Stepwise changes to a minibinder for agmatine deiminase

The target is agmatine deiminase from Prevotella sp. P5-64, possibly a single domain of the protein.

Target sequence: MGQAEKCGHSDGMVRYVEPGHIVINNYADIDEQLREELLKVLRLHFSKISELQYGKYARMNSWAHINFLRVGNFLLVPQIGIASDTVAIEQLKEIYRDCEVVPCEAKGIVAKGGAFNCVSWNIKE

Starting binder sequence: SRRRRRARLVERIIDAYSVFFEDHGRSTPAEHRALARSLLRLAARIAERDDLPDAVERARRVLRRFFGD

Predicted structure:
């Protein structure tokens, strides 16, 4: 079932795709030096690292899309009314090829600042 | 600014793993502990480089307390 790999361990930093493969947030849109330093560390632990990247569609709250909820083979991805909403869906479909990626209205979650301890998005072991 | 965004990442790493180890420390799988240690060390390095002494102290305290670093 893999319940332990949901968003509970590394809340918002690292999301598991499958063994050895993770996805990280859009650091490429934010700070390339930070991105390279983070990747240098993560490559010690994972063999494949996928990255969200929104380019010109990146907004301050685009950070929230990685806080999706995984239930079985479904990914419930927050849609918050910003330009990166659909880009996040497309990228997560490419990364999680065996999952059904579902857009989910989530303005309330983002209004709480995407906190790691938000009950709606944190799944503890 | 980029510096402010880096500071926010540093604080998120420290906060996430400080709470995590208080709640789950003795049962945390080894690979999750190794990842957490690596990320906390990264947070400390970034905080030191960006002259964020409170964040450096917090990150190093977590490292000492839970990893003996």
């Amino acid at each position: 079932m893999g319940q332990a790999e949901k968003c509970g361990h590394s809340d918002g930093m690292v999301r598991y795709v499958e063994p050895g493969h993770i996805v990280i947030n859009n650091y490429a849109d934010i700070d390339e030096q930070l991105r390279e330093e983070l990747l240098k560390v993560l490559r010690l632990h994972f063999s494949k690292i996928s990255e969200l990247q929104y380019g010109k569609y990146a907004r301050m709250n685009s950070w929230a899309h990685i806080n999706f909820l995984r239930v079985g083979n479904f990914l419930l991805v927050p849609q918050i009314g910003i330009a990166s909403d659909t880009v996040a869906i497309e990228q997560l479909k490419e990364i999680y090829r065996d999952c059904e990626v579902v857009p989910c209205e989530a303005k309330g979650i983002v209004a709480k600042g995407g906190a790691f301890n938000c009950v709606s998005w944190n799944i503890k072991e | 600014s980029r510096r402010r965004r880096r500071a926010r990442l540093v604080e998120r790493i420290i906060d996430a793993y400080s709470v995590f180890f208080e709640d789950h420390g003795r049962s945390t799988p080894a690979e999750h502990r190794a990842l957490a240690r690596s990320l906390l060390r990264l947070a400390a390095r970034i905080a030191e480089r960006d002259d964020l002494p409170d964040a450096v102290e917090r990150a190093r305290r977590v490292l000492r307390r839970f990893f003996g670093d």

All structures and binding effects described here are computer predictions, not laboratory measurements.

The first step is R12L, in the binder's first helix, where the arginine grazes the target's G12 and W63. The variant is a poorer predicted binder and is set aside. Leucine keeps only the faint touch on G12 and the binder shifts, so arginine's reach or charge may matter here.

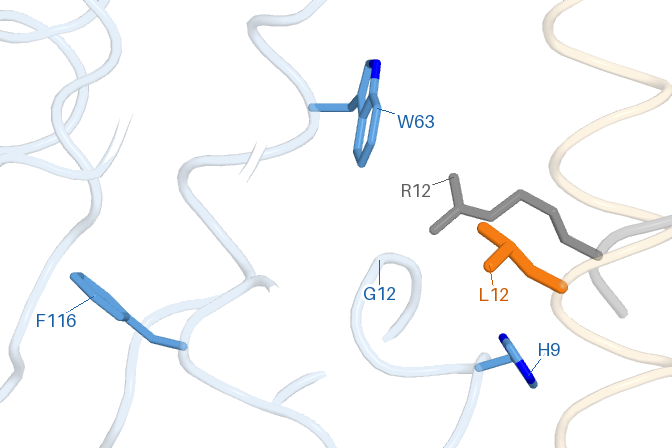
R12L beside target G12 and W63, with the old side chain in gray, the new one in orange and target residues in blue. Dashes in these pictures mark polar contacts in a single prediction; the description keeps to bonds found in a majority of the models.

L42T changes a leucine in the binder's second helix that nestles against target E37, L38 and V41. This swap is predicted to impair binding severely. The binder can no longer be placed reliably, perhaps because the short, polar threonine cannot cover this largely hydrophobic patch.

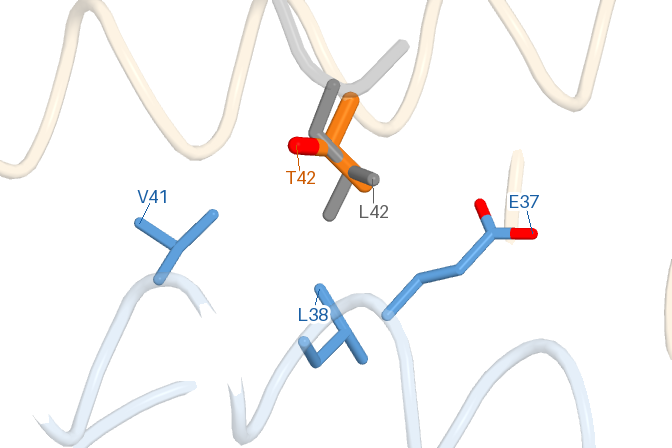
L42T with target E37, L38 and V41.

Also in the second helix, L35F replaces a leucine resting on target H45 and F46. The modelled interaction gets weaker, and leucine stays. The ring keeps those neighbors and adds target L42, while binder F20 and H32 meet target C7, so the contacts do not explain the decline.

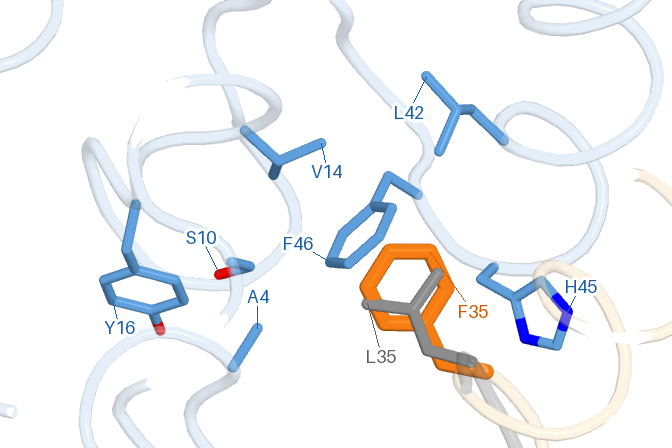
L35F with target L42, H45 and F46.

L42N returns to the binder leucine lying against target E37, L38 and V41. The result is expected to be a much weaker binder, and no dependable arrangement emerges. Asparagine is close to leucine in size, but its polar amide is probably a poor partner for these nonpolar surfaces.

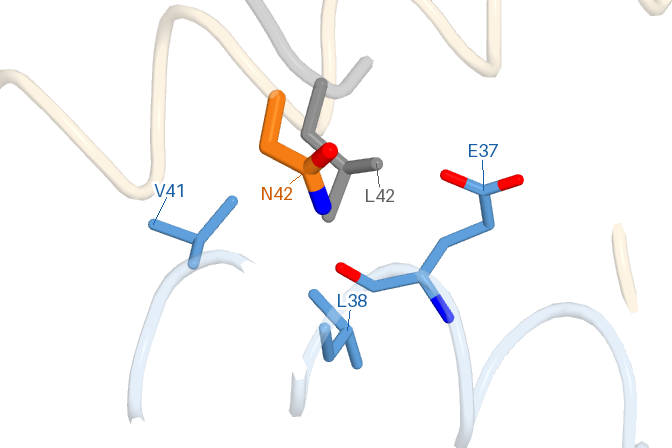
L42N with target E37, L38 and V41.

In the first helix, L9F alters a leucine that sits among target M13, Y27 and L34. The variant is a better predicted binder and becomes the working design. Phenylalanine retains those partners and reaches target L38, although binder R6 loses touch with target L34. The larger ring seems to fill this hydrophobic hollow more completely.

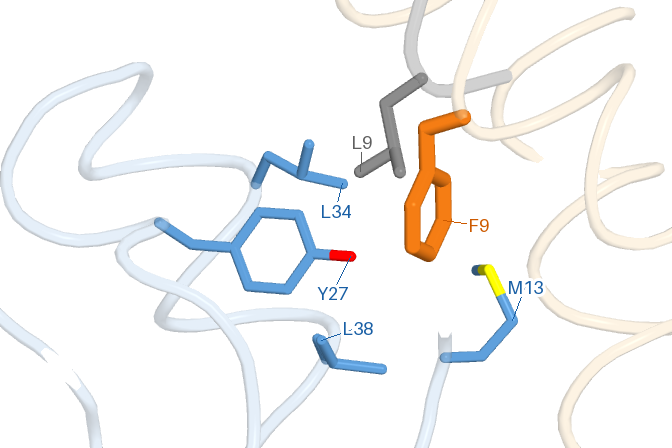
L9F with target M13, Y27, L34 and L38.

R8N replaces a first-helix arginine that only brushes target G113. Predicted binding is about the same, so the swap is not kept. Asparagine makes no lasting contact, which suggests a peripheral position. Elsewhere, binder H32 meets target C7 and binder R12 leaves target W63.

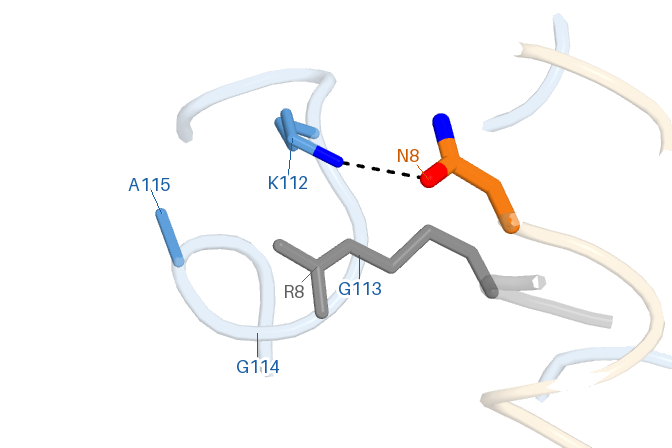
R8N beside target G113 and G114.

F9V swaps out the binder ring lying among target M13, Y27, L34 and L38. This is predicted to be harmful, and F9 remains. Valine reaches only Y27 and L34, and a new hydrogen bond from binder R5 to the backbone of target I30 does not compensate. As with L9F, hydrophobic bulk appears to count here.

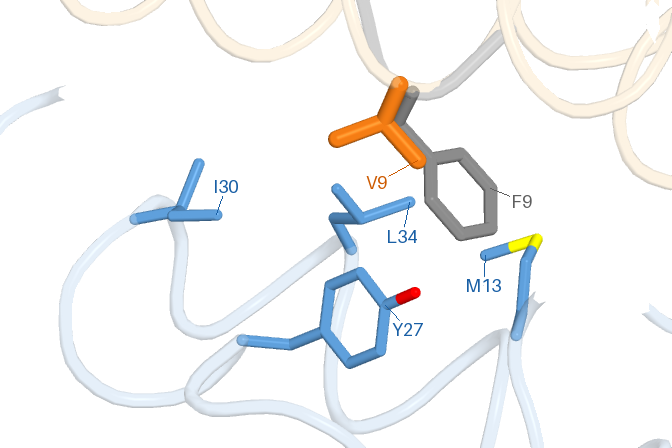
F9V with target M13, Y27 and L34, the old binder overlaid on the new pose.

L35W is another swap of the binder leucine on target H45 and F46. It leaves the modelled interaction essentially unchanged and is not adopted. The binder repositions, tryptophan adds target V14 and Y16 and hydrogen-bonds to the latter, and binder R6 pairs with target E37. A richer set of contacts need not improve a design.

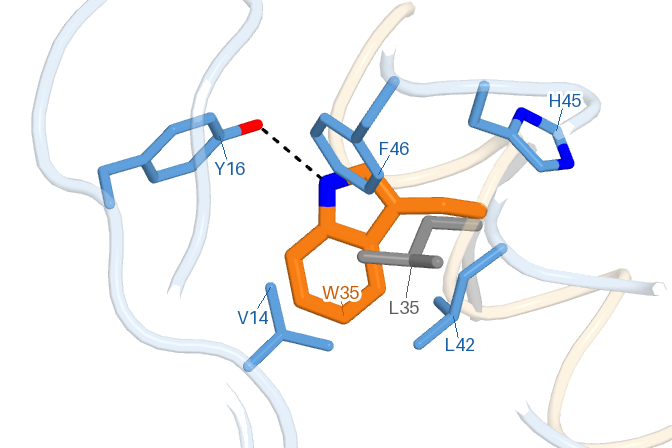
L35W with target V14, Y16, H45 and F46.

R49I changes a second-helix arginine that forms a salt bridge with target E37. The variant is a far poorer predicted binder. Isoleucine has no steady hold on the target, and binder R45 takes up the bridge instead. That this is not enough suggests the position of the positive charge matters.

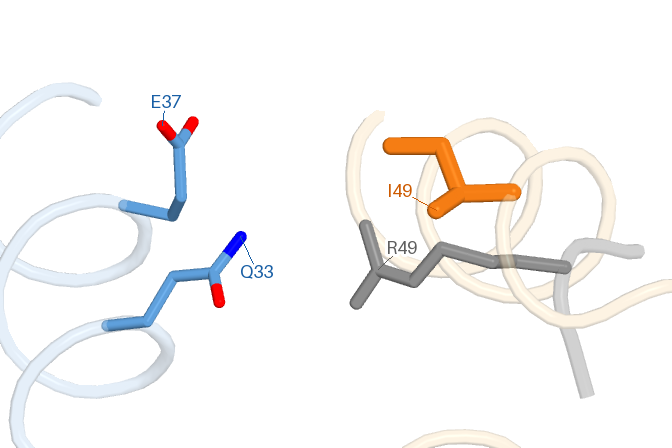
R49I with target Q33 and E37.

With L42V, the swap again falls on the binder leucine covering target E37, L38 and V41. The modelled interaction gets far weaker, with no trustworthy placement of the binder. Valine is hydrophobic, so polarity cannot be the whole story at this position. Leucine's length and shape probably matter, as may its greater liking for helices than valine, threonine or asparagine has.

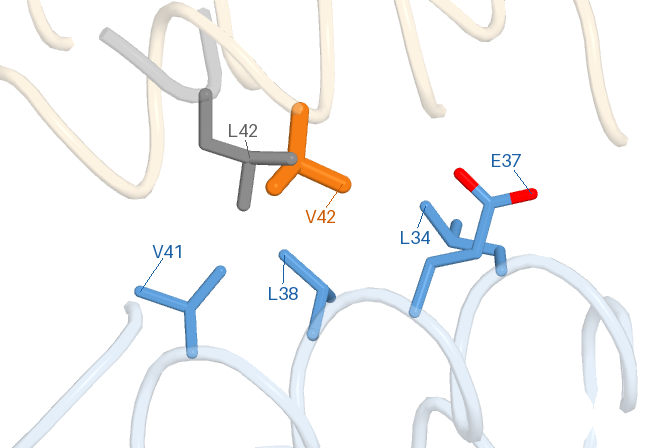
L42V with target E37, L38 and V41.

R45A trims a second-helix arginine in glancing contact with target V41. The swap is predicted to be harmless but brings no gain, so R45 stays. Alanine does not engage the target, implying that this arginine contributes little while R49 is present.

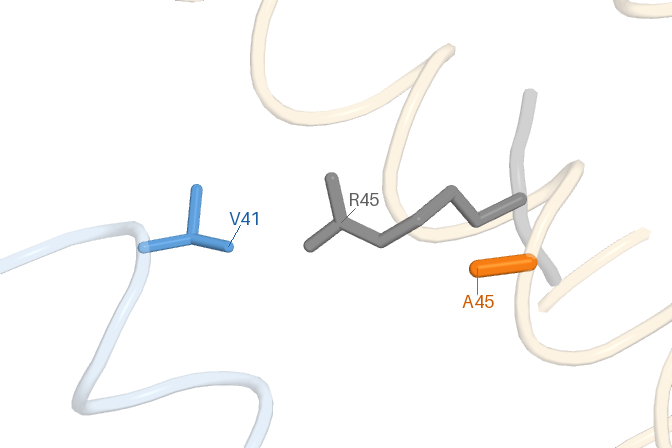
R45A beside target V41.

A34D replaces a second-helix alanine that skims target H45. Binding is expected to stay much as it is, and the working design is unchanged. Aspartate makes the same slight contact, so this spot on the rim seems to tolerate a charge without using it.

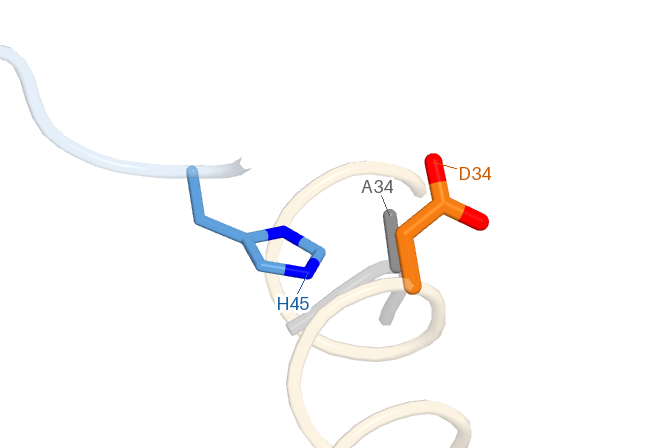
A34D beside target H45.

Next, L35Y puts tyrosine in place of the binder leucine against target H45 and F46. It is predicted to improve binding and joins F9 in the working design. Tyrosine keeps both partners, touches target L42 and D11, and hydrogen-bonds to D11. The binder resettles, its Y17 also bonding to D11 while its R12 leaves target W63. Since phenylalanine and tryptophan gave no benefit, a hydroxyl able to reach D11 is the likely advantage.

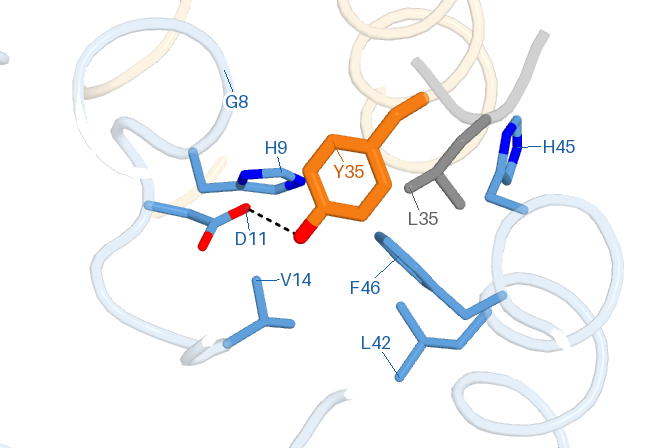
L35Y with target D11, L42, H45 and F46.

I13F changes a first-helix isoleucine lying against target M13. The swap is predicted to be neutral and is left behind. The ring still meets M13, but the binder moves, and gains seem to offset losses. Binder R5, Y17 and F20 pick up contacts, while F9 loses target M13 and Y35 fits less closely against target D11 and L42.

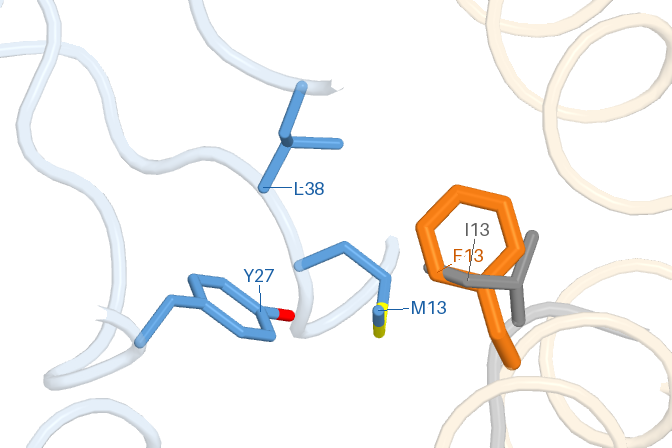
I13F with target M13, Y27 and L38, the old binder overlaid on the new pose.

R6E reverses the charge of a first-helix arginine that lies against target D31 and forms a salt bridge with it. A much weaker binder is expected. No convincing complex is predicted, plausibly because glutamate turns an attraction into a repulsion between like charges.

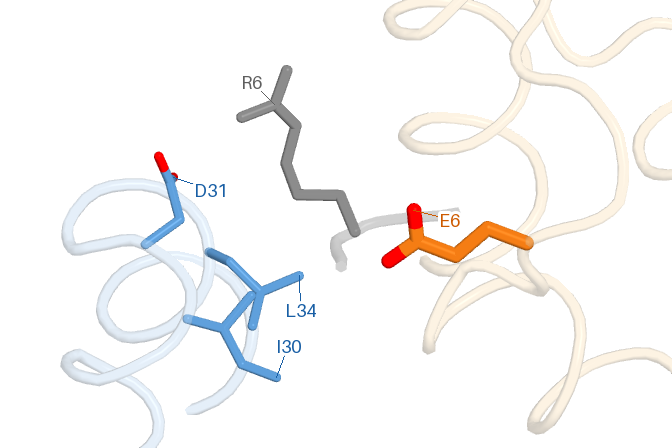
R6E with target I30, D31 and L34, the variant overlaid on the earlier design's pose.

S38F replaces a second-helix serine that sits against target H45 and hydrogen-bonds to it. The swap is predicted to be very harmful, and the binder's location becomes uncertain. Phenylalanine cannot make that bond and is probably too bulky for such a close approach.

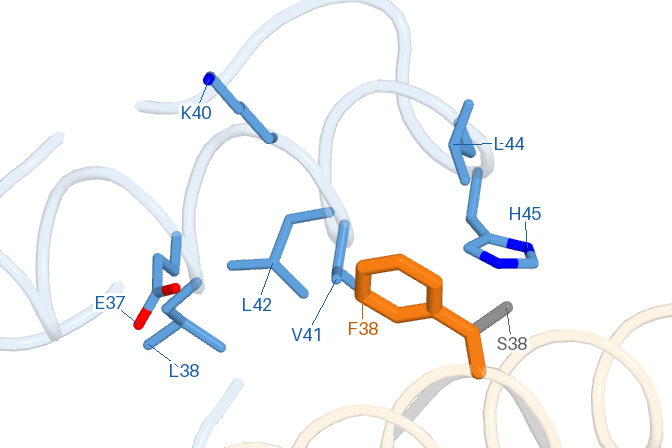
S38F with target V41, L42 and H45, the variant overlaid on the earlier design's pose.

R12W revisits the binder's R12, which in the working design leans on target W121. The modelled interaction weakens sharply. Tryptophan settles on target G12 and M13, and binder Y35 loses its close fit with target D11 and L42. Both hydrophobic replacements have fared worse than arginine, hinting that a flexible, charged side chain suits this position.

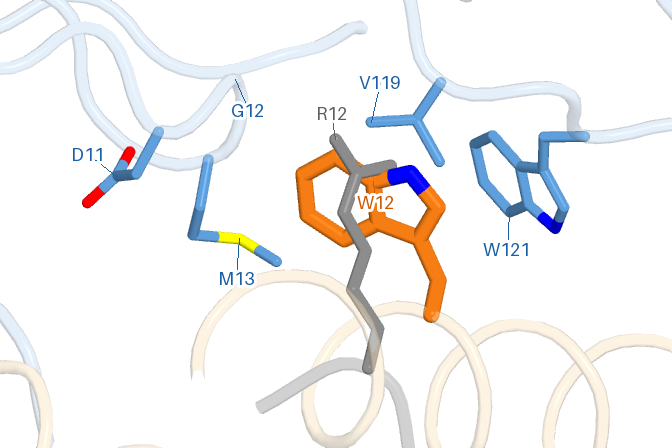
R12W with target G12, M13 and W121.

F20L changes a first-helix phenylalanine with no persistent target contact. The variant is expected to be a stronger binder and becomes the working design. Leucine itself only grazes target H9, but the binder shifts. Its R5 hydrogen-bonds to the backbone of target D29, its E31 bonds to target Y16, and its R6 regains target L34. Binder Y35 fits less closely against target D11 and L42, though it keeps its hydrogen bond. The benefit is probably indirect, with the smaller side chain letting the helices sit differently.

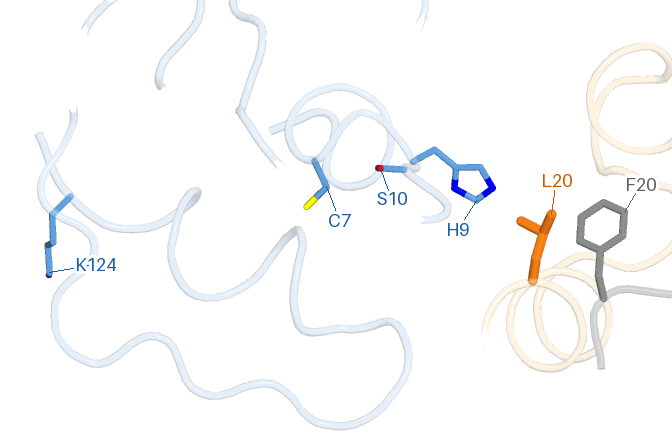
F20L with target C7, H9 and S10.

A34V enlarges the binder alanine at the edge of target H45. It is predicted to impair binding, so alanine stays. Valine makes firmer contact with H45 and binder Y35 moves closer to target D11, but binder H32 loses a hydrogen bond to D11. Since aspartate was tolerated, valine's branching next to the backbone may be the trouble.

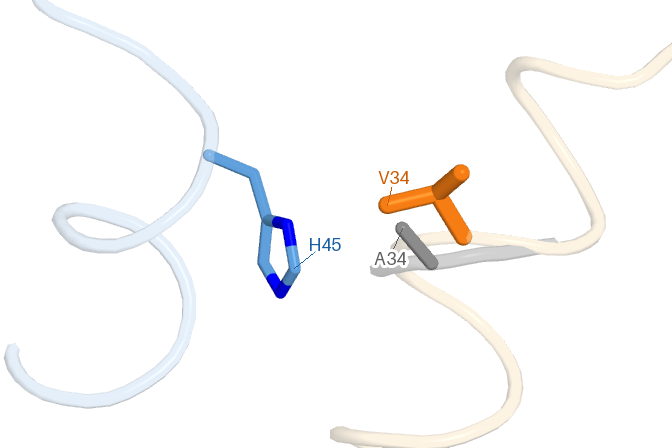
A34V beside target H45.

The best design overall carries L9F/F20L/L35Y. It is a far better predicted binder than the starting design, and its interface is modelled with confidence.

Final binder sequence: SRRRRRARFVERIIDAYSVLFEDHGRSTPAEHRAYARSLLRLAARIAERDDLPDAVERARRVLRRFFGD

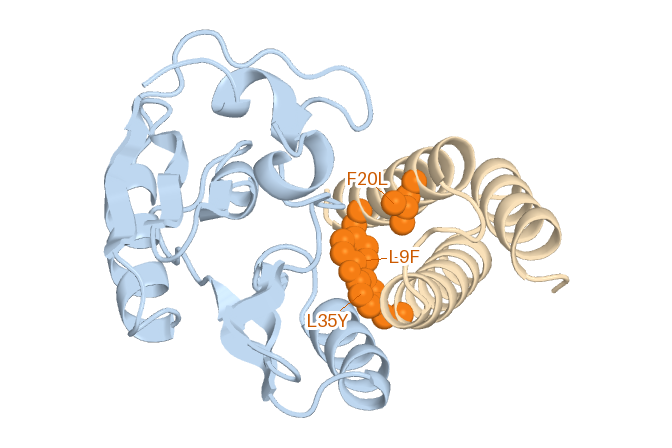
The final complex, with the target in pale blue, the binder in pale orange and the side chains that differ from the start as orange spheres.

Against this target, the predictions favor a hydrophobic core with well-placed polar partners around it. Binder position 9 does best with a large ring among target M13, Y27, L34 and L38. Binder position 42 calls for leucine against target E37, L38 and V41, where shorter or polar side chains are very costly. Around this core, the modelled interface depends on arginines at binder positions 6 and 49, facing target D31 and E37, and on a small hydrogen-bonding serine at 38, facing target H45. Tyrosine is preferred at binder position 35, where it lies on target H45 and F46 and joins binder Y17 and H32 in bonding to target D11. Leucine is favored over phenylalanine at 20, apparently for its effect on how the binder sits.

The predictions argue against reversing the charge at binder position 6, removing it at 49, adding bulk at 38, putting leucine or tryptophan at 12, or putting valine at 9 or 34. Positions 8, 13 and 45 each tolerate the swap tried there without benefit, and extra contacts alone are no guarantee of stronger predicted binding.